# Substitutions in a nanobody against a Bacteroidota antibiotic biosynthesis monooxygenase

The target was an antibiotic biosynthesis monooxygenase from Bacteroidota.

Target sequence: MMVRISEIDILPEFLNEYNAILKEEAAASVQKEPGVIAIFPMSMKEQPNQIRIVEIYADSAAYRSHLKTPHFRHYKTSTQKMVRSLKLVDMNALDREAMLHIFRKLK

Starting nanobody, numbered sequentially along the chain: QLQLVESGGGLVQAGGSLRLSCTASGSFDNGGWFRQGPGKEREFVAVIDDDGSKIYYVDSVKGRFTISRDNAKNTLYLQMNSLKSEDTAVYYCAADTVDSPSWQEYWGKGTRVTVSS

In silico complex, binder last:
Amino acid sequence: MMVRISEIDILPEFLNEYNAILKEEAAASVQKEPGVIAIFPMSMKEQPNQIRIVEIYADSAAYRSHLKTPHFRHYKTSTQKMVRSLKLVDMNALDREAMLHIFRKLK
Amino acid sequence: QLQLVESGGGLVQAGGSLRLSCTASGSFDNGGWFRQGPGKEREFVAVIDDDGSKIYYVDSVKGRFTISRDNAKNTLYLQMNSLKSEDTAVYYCAADTVDSPSWQEYWGKGTRVTVSS
């Protein structure tokens, strides 16, 4: 299991357009790619241009396959003008069993 | 490692034209141009996808600049027309590959463009 947090600073004038494109990308990824377990976009409450995305992939092969999909490539090209900075932070899942129980609580 | 080399910069009169080129050491997915004016942060200028079907520009250059690519030569171009003094900057080529998580993974060293009045 591969876990990542993306830290993205969006230029304020593009925030609404970026959020729309990101929502489409996240939905397409989860629906079309069995190896994409989660793409869960969030923003900081007081700094909505500060985006955080929790990304969970089944393995490194699923991640590499995701990078080549048309929907991810579309996101990457269309948002280039909107992103001020991007930082990818690789993470360890400390409690995988808790994650399964948390997702079951969502209806 | 993808290597990018820009060329075509120089001194030009306002209203003039320049064509920048960027040759990559191999195939690239997205290609783009950025610029940094004196005392300013690097800013986005233009991007083109792998087959040229998706192209985006910053508003200040739209209608004056044209990005293009020649995939047989692994080369990215920027045709700059109707140049203005505010276009004075170092222009950087940037590219990614299909394996890149970031659209700004590889950068050239830059080529200087000076627009005189």

All structures and binding effects described here were computed, and none was measured.

## Step 1: S100E

Predicted binding by the S100E variant fell far below that of the starting design, the first baseline. Binder S100 had made a backbone hydrogen bond to target K76, but the variant could not be placed reliably. Glutamate has the same backbone groups as serine, so its bulk or charge was the likely problem.

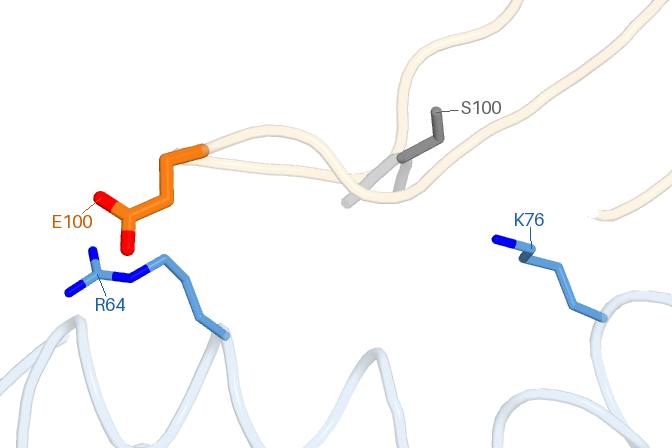
S100E laid onto the earlier pose near target R64 and K76, with the old side chain gray, the new one orange and target residues blue. Here and below, any dashes link polar atoms that lie close in one sampled model; only those that persist from model to model count as bonds in the text.

## Step 2: Q104E

Built from the same baseline, Q104E was predicted to be a much weaker binder. Binder Q104 had only grazed target V83, and the variant had no dependable pose. Glutamate is close to glutamine in shape, which suggested that a negative charge was poorly tolerated beside this nonpolar residue.

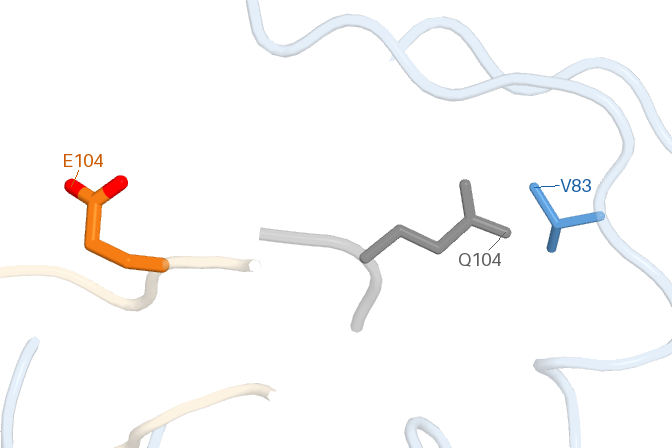
Q104E laid onto the earlier pose beside target V83.

## Step 3: Y56L+S102Y+W103E

In the prediction, binding was severely impaired. Binder Y56 had rested against target T77 and S78, binder S102 had brushed target L86, and binder W103 had covered target K76, Q80 and V83. No reliable complex emerged. Losing two aromatic surfaces was a plausible cause, although no substitution could be blamed individually.

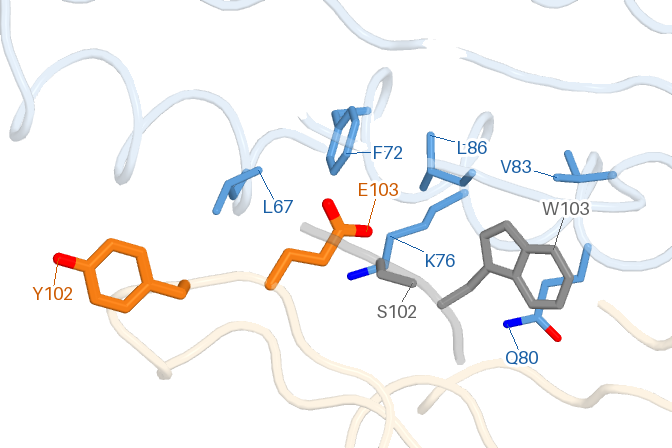
W103E and S102Y laid onto the earlier pose near target K76, Q80, V83 and L86.

## Step 4: S100G

The S100G variant was a far weaker predicted binder than the baseline. Its placement was uncertain, leaving the fate of the backbone hydrogen bond to target K76 unknown. Since both enlarging and removing the side chain had hurt, serine may have helped hold the binder loop in a suitable shape.

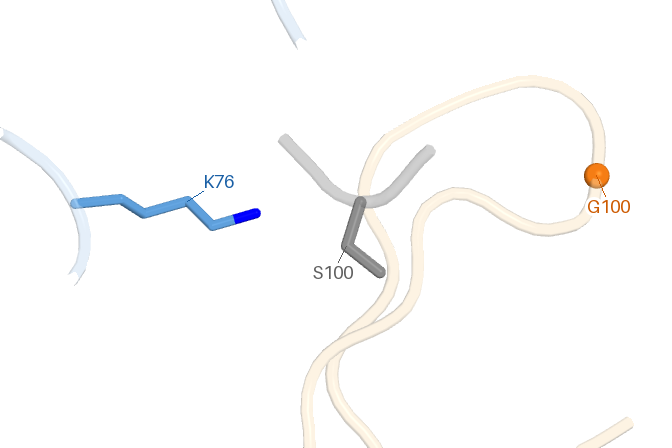
S100G laid onto the earlier pose beside target K76.

## Step 5: V47K+D99S+Q104Y

Computed binding trailed that of the baseline by a wide margin. Binder V47 had lain against target Q80, while binder D99 had skimmed target L67 and K68, and binder Q104 target V83. The variant lacked a trustworthy pose. A lysine near this lysine-rich target helix may have been repelled, but the three effects were not separable.

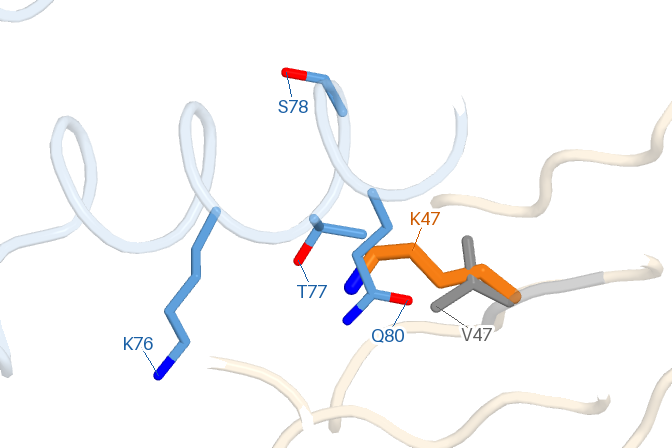
V47K laid onto the earlier pose near target K76, T77, S78 and Q80.

## Step 6: N30T

Made from the baseline, N30T was the weaker binder in the prediction. Binder N30 had hydrogen-bonded to target T77, and the new contacts could not be assigned with confidence. Threonine branches close to the backbone and may have lacked the reach of the amide.

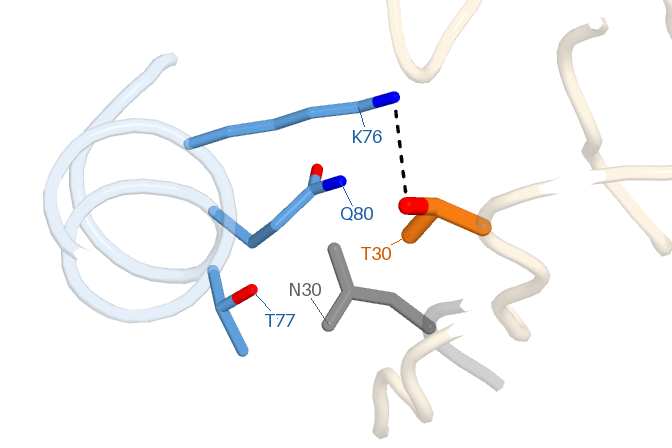
N30T near target K76, T77 and Q80.

## Step 7: V98P+E105D

Predicted binding improved, and this variant became the baseline. Binder V98 had leaned on target K68, whereas proline lightly met target L67 and R73. Neither residue at binder position 105 made a lasting contact.

Elsewhere, binder D96 gained packing against target K76, binder P101 met target Y63, and binder S102 gained a backbone hydrogen bond to target K76. Proline restricts the backbone and aspartate is shorter than glutamate, so either might have adjusted how the loop sat.

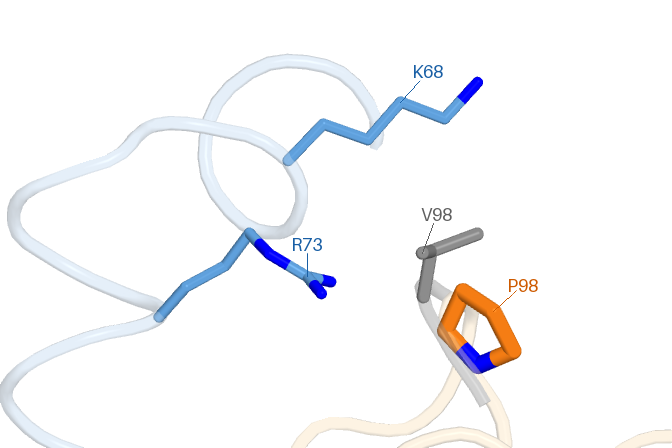
V98P near target K68 and R73.

## Step 8: D29W+V47Y

This variant was modelled as a much weaker binder than the new baseline. Binder D29 had formed a salt bridge with target R73, and binder V47 had sat against target Q80. No convincing pose remained. Either large ring could have crowded the interface.

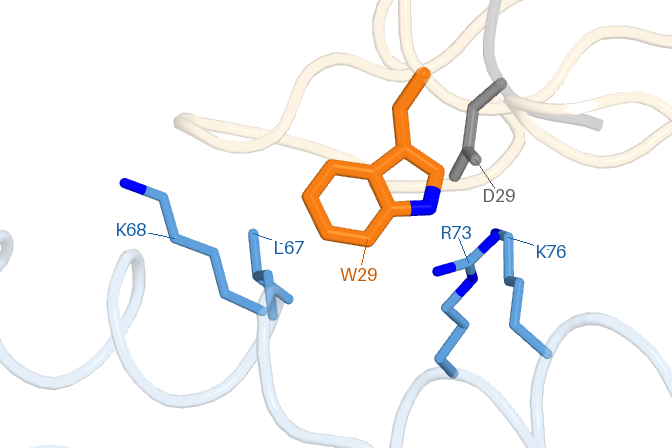
D29W near target L67, K68, R73 and K76.

## Step 9: D29Y+K54E+P98V

Predicted binding surpassed that of the baseline, and all three substitutions were carried forward. Binder Y29 lay against target R73 in place of the salt bridge. Binder E54 hydrogen-bonded to target H74, as lysine had, and added packing against it. The restored binder V98 made only light contact with target L67, K68 and R73.

Aromatic rings often pair well with arginine, and glutamate may have suited this basic surface better than lysine, but neither effect was isolated. Proline at binder position 98 was evidently dispensable in this combination, which still included E105D.

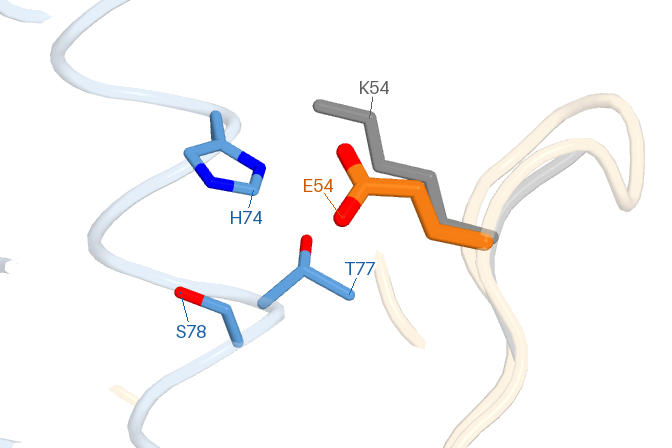
K54E near target H74, T77 and S78.

## Step 10: Y56W

Built on the updated baseline, Y56W was predicted to bind far more weakly. Tryptophan kept the packing against target T77 and S78, reached target H74 and hydrogen-bonded to target T77. However, the pose shifted, and binder Y29 lost its packing against target R73, while binder N30 lost its hydrogen bond to target T77.

In exchange, binder Y29 hydrogen-bonded to the backbone of target L67, binder V47 met target T77, and binder D51 formed a salt bridge with target R73. The larger ring appeared to have displaced an arrangement worth more than these new contacts.

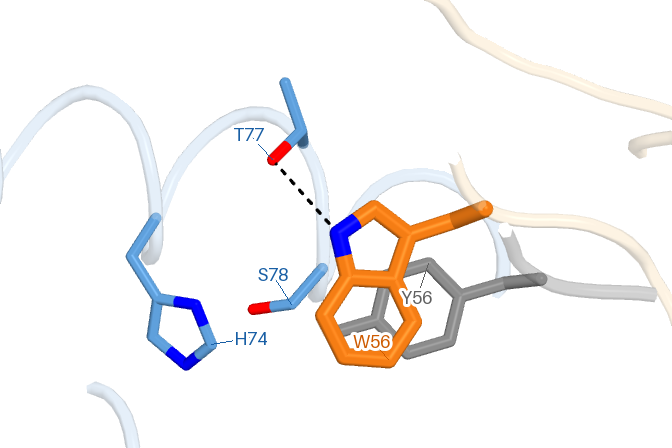
Y56W near target H74, T77 and S78.

## Step 11: V47Q+D96Q+W103T

Modelled binding was greatly impaired. Binder V47 had contacted target Q80, and binder D96 had both salt-bridged to target K76 and hydrogen-bonded to target Q80. Binder W103 had nestled among target Y75, K76, Q80, V83 and L86, with hydrogen bonds to target T79 and the K76 backbone.

The variant could not be positioned reliably. Removing both the charge pair and the broad indole ring probably stripped the center of the interface, though each substitution's share was unknown.

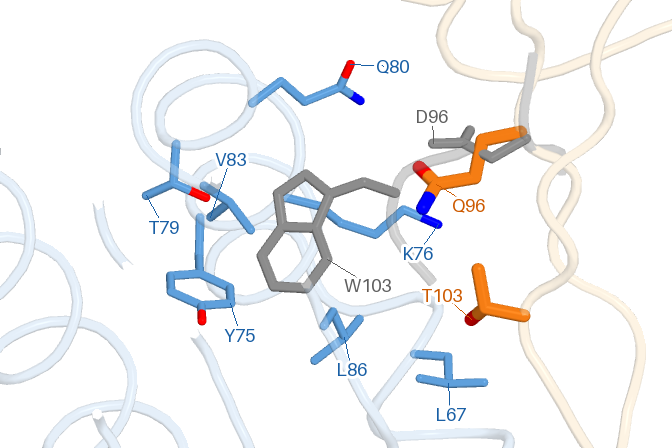
W103T and D96Q laid onto the earlier pose near target Y75, K76, T79, Q80, V83 and L86.

## Step 12: E54R+S100K

This variant was a far weaker predicted binder than the baseline. Binder E54 had engaged target H74, and the backbone of binder S100 had bonded to target K76, but no settled pose was found afterward. Both substitutions added positive charge opposite a basic helix, making repulsion a reasonable inference.

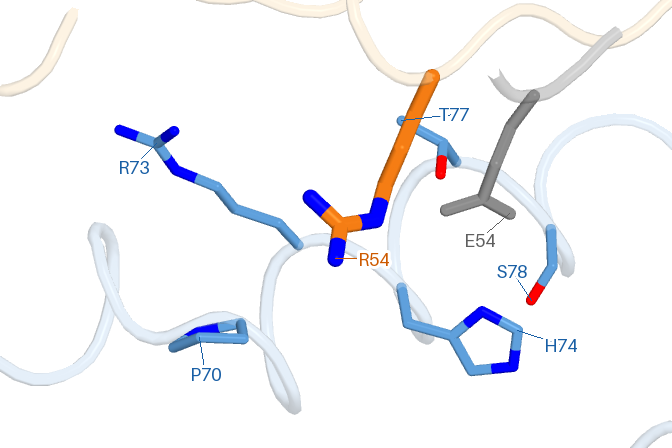
E54R near target R73, H74, T77 and S78.

## Step 13: Y56W+V98S+S100G

Predicted binding lagged far behind that of the baseline. Binder W56 still lay against target T77 and S78, binder S98 grazed target L67 and R73, and binder V47 gained contact with target T77. Binder G100 lost the backbone hydrogen bond, merely brushing target L67 and K76. Y56W and S100G had each been harmful alone, so the result said little about V98S.

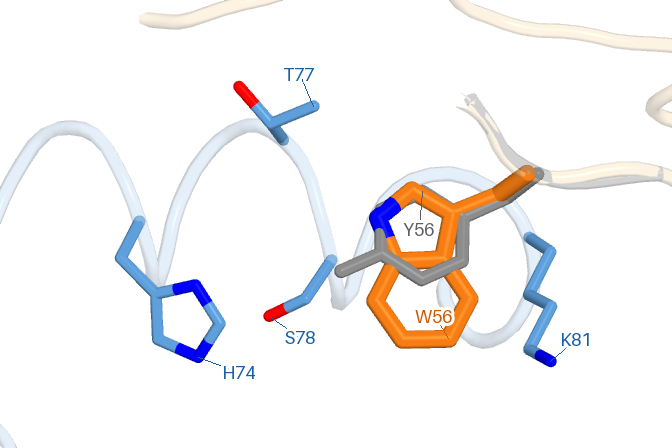
Y56W near target H74, T77, S78 and K81.

## Step 14: E54Y+W103H

Derived from the baseline, this variant was computed to be by far the weaker binder. Binder E54 had bonded to target H74, and binder W103 had reached target residues including Y75, K76 and L86. The new pose was uncertain. Histidine probably could not fill the space left by tryptophan, although the tyrosine may also have contributed.

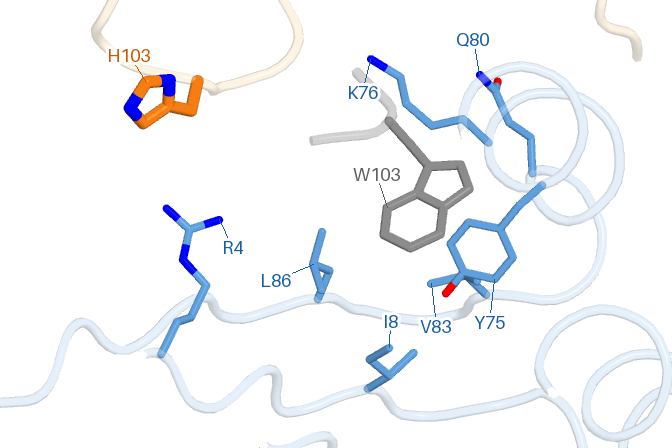
W103H laid onto the earlier pose near target Y75, K76, Q80, V83 and L86.

## Step 15: N30Q+E54F

Binding was predicted to be heavily impaired. Binder N30 and E54 had provided hydrogen bonds and packing to target T77 and H74, respectively, and the variant had no credible placement. Glutamine kept an amide, whereas the phenylalanine side chain offered neither charge nor hydrogen bonding. This step alone could not separate the two.

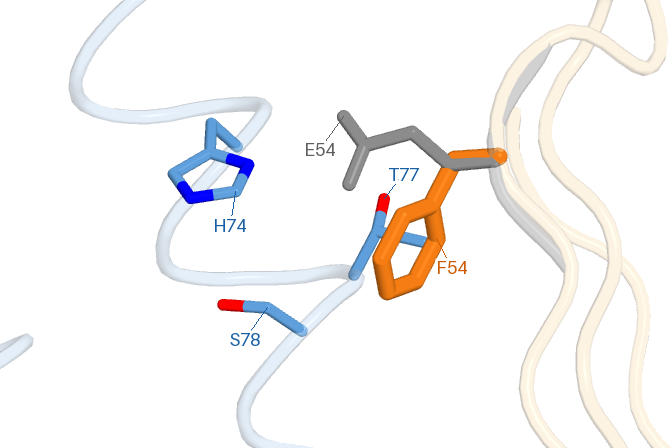
E54F laid onto the earlier pose near target H74, T77 and S78.

## Step 16: N30Q

The N30Q variant was about equal to the baseline in predicted binding and was not kept. Glutamine traded the contacts with target T77 for a hydrogen bond to the backbone of target K76, and binder F34 gained packing against target Q80. The longer amide thus seemed acceptable, which pointed to E54F, alone or in combination, as the source of the previous loss.

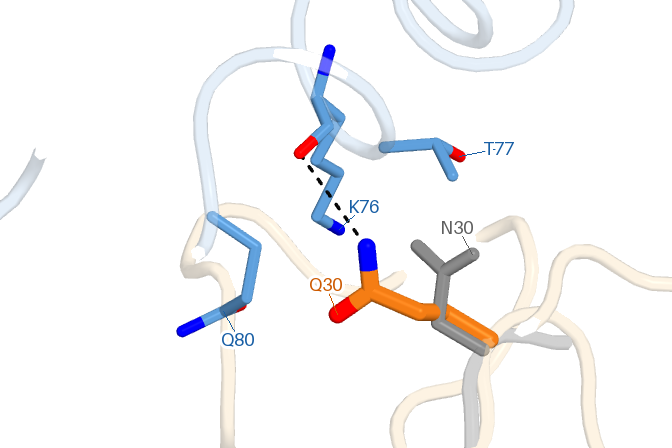
N30Q near target K76, T77 and Q80.

## Step 17: Y29D+E54D

Modelled binding trailed that of the baseline. Binder D29 recovered the salt bridge to target R73 in place of the ring contact, but binder D54 lost the hydrogen bond to target H74 and only skimmed it and target T77. Binder F34 and V47 gained packing against target Q80 and T77, respectively. Aspartate seemed too short at binder position 54 despite keeping the charge, though losing tyrosine may also have mattered.

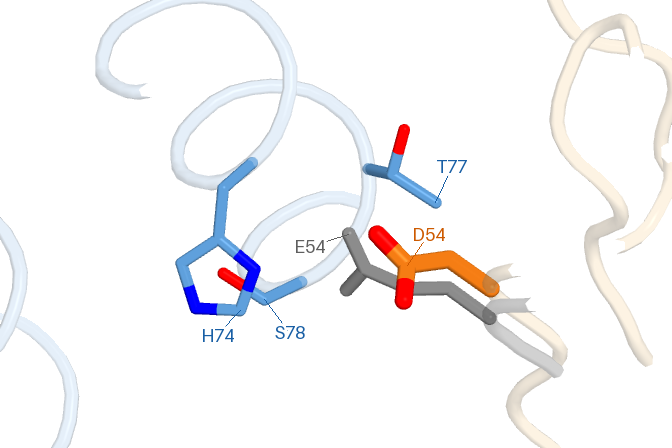
E54D near target H74, T77 and S78.

## Step 18: D49N

Built from the baseline, D49N was the stronger predicted binder and was carried forward. Both aspartate and asparagine made only marginal contact with target T77, so the contacts did not explain the gain. A neutral amide may have been less costly to shield from water.

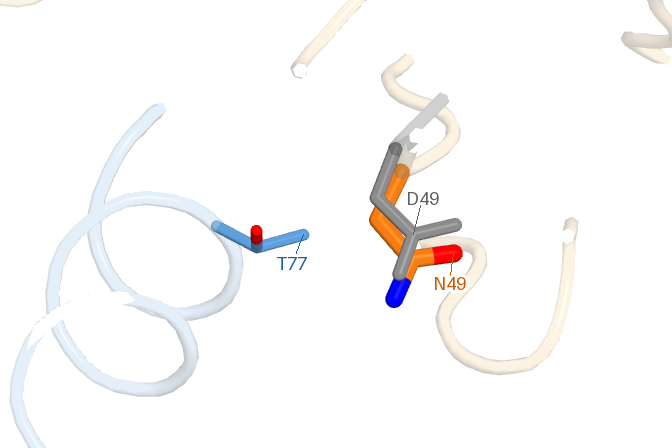
D49N beside target T77.

## The overall best: D29Y+D49N+K54E+E105D

The design from step 18 ranked highest. It was predicted to bind far better than the start, and its interface was modelled with confidence.

Final sequence: QLQLVESGGGLVQAGGSLRLSCTASGSFYNGGWFRQGPGKEREFVAVINDDGSEIYYVDSVKGRFTISRDNAKNTLYLQMNSLKSEDTAVYYCAADTVDSPSWQDYWGKGTRVTVSS

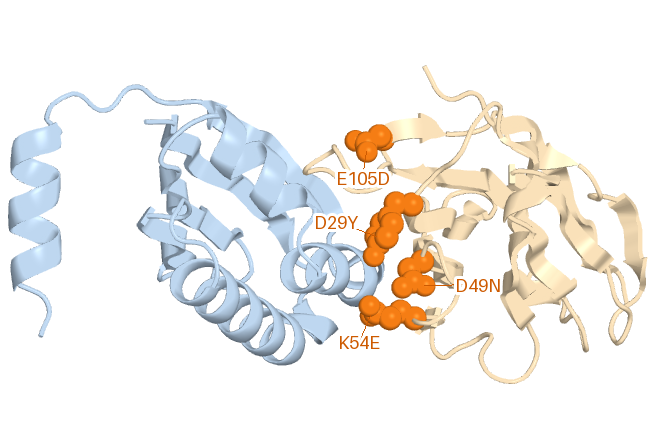
The whole final complex, with the target pale blue, the binder pale orange and side chains that differ from the start as orange spheres.

## What the predictions favored

The modelled interface centered on the target helix from R73 to K81. Binder D96 supplied an acid for target K76, which also took backbone hydrogen bonds from binder T97, S100 and S102. Binder W103 provided a broad aromatic surface, binder F44 and V47 covered target Q80, and binder P101 met target L67 and L88. Every variant replacing binder V47, D96 or W103 fared badly, though none was changed alone.

On the binder, single substitutions favored serine at 100, glutamine over glutamate at 104, tyrosine over tryptophan at 56, an amide at 30 and neutral asparagine at 49. Combined substitutions gave less direct support to tyrosine at 29 against target R73 and to glutamate at 54, long enough to reach target H74. Binder position 98 accepted valine or proline, and the contribution of binder D105 remained unresolved.

The predictions disfavored variants that added positive charge opposite this helix, shrank binder W103 or enlarged binder Y56. Extra negative charge was no general remedy: acids appeared useful where they reached a specific partner, and preserving the pose seemed to matter more than adding contacts.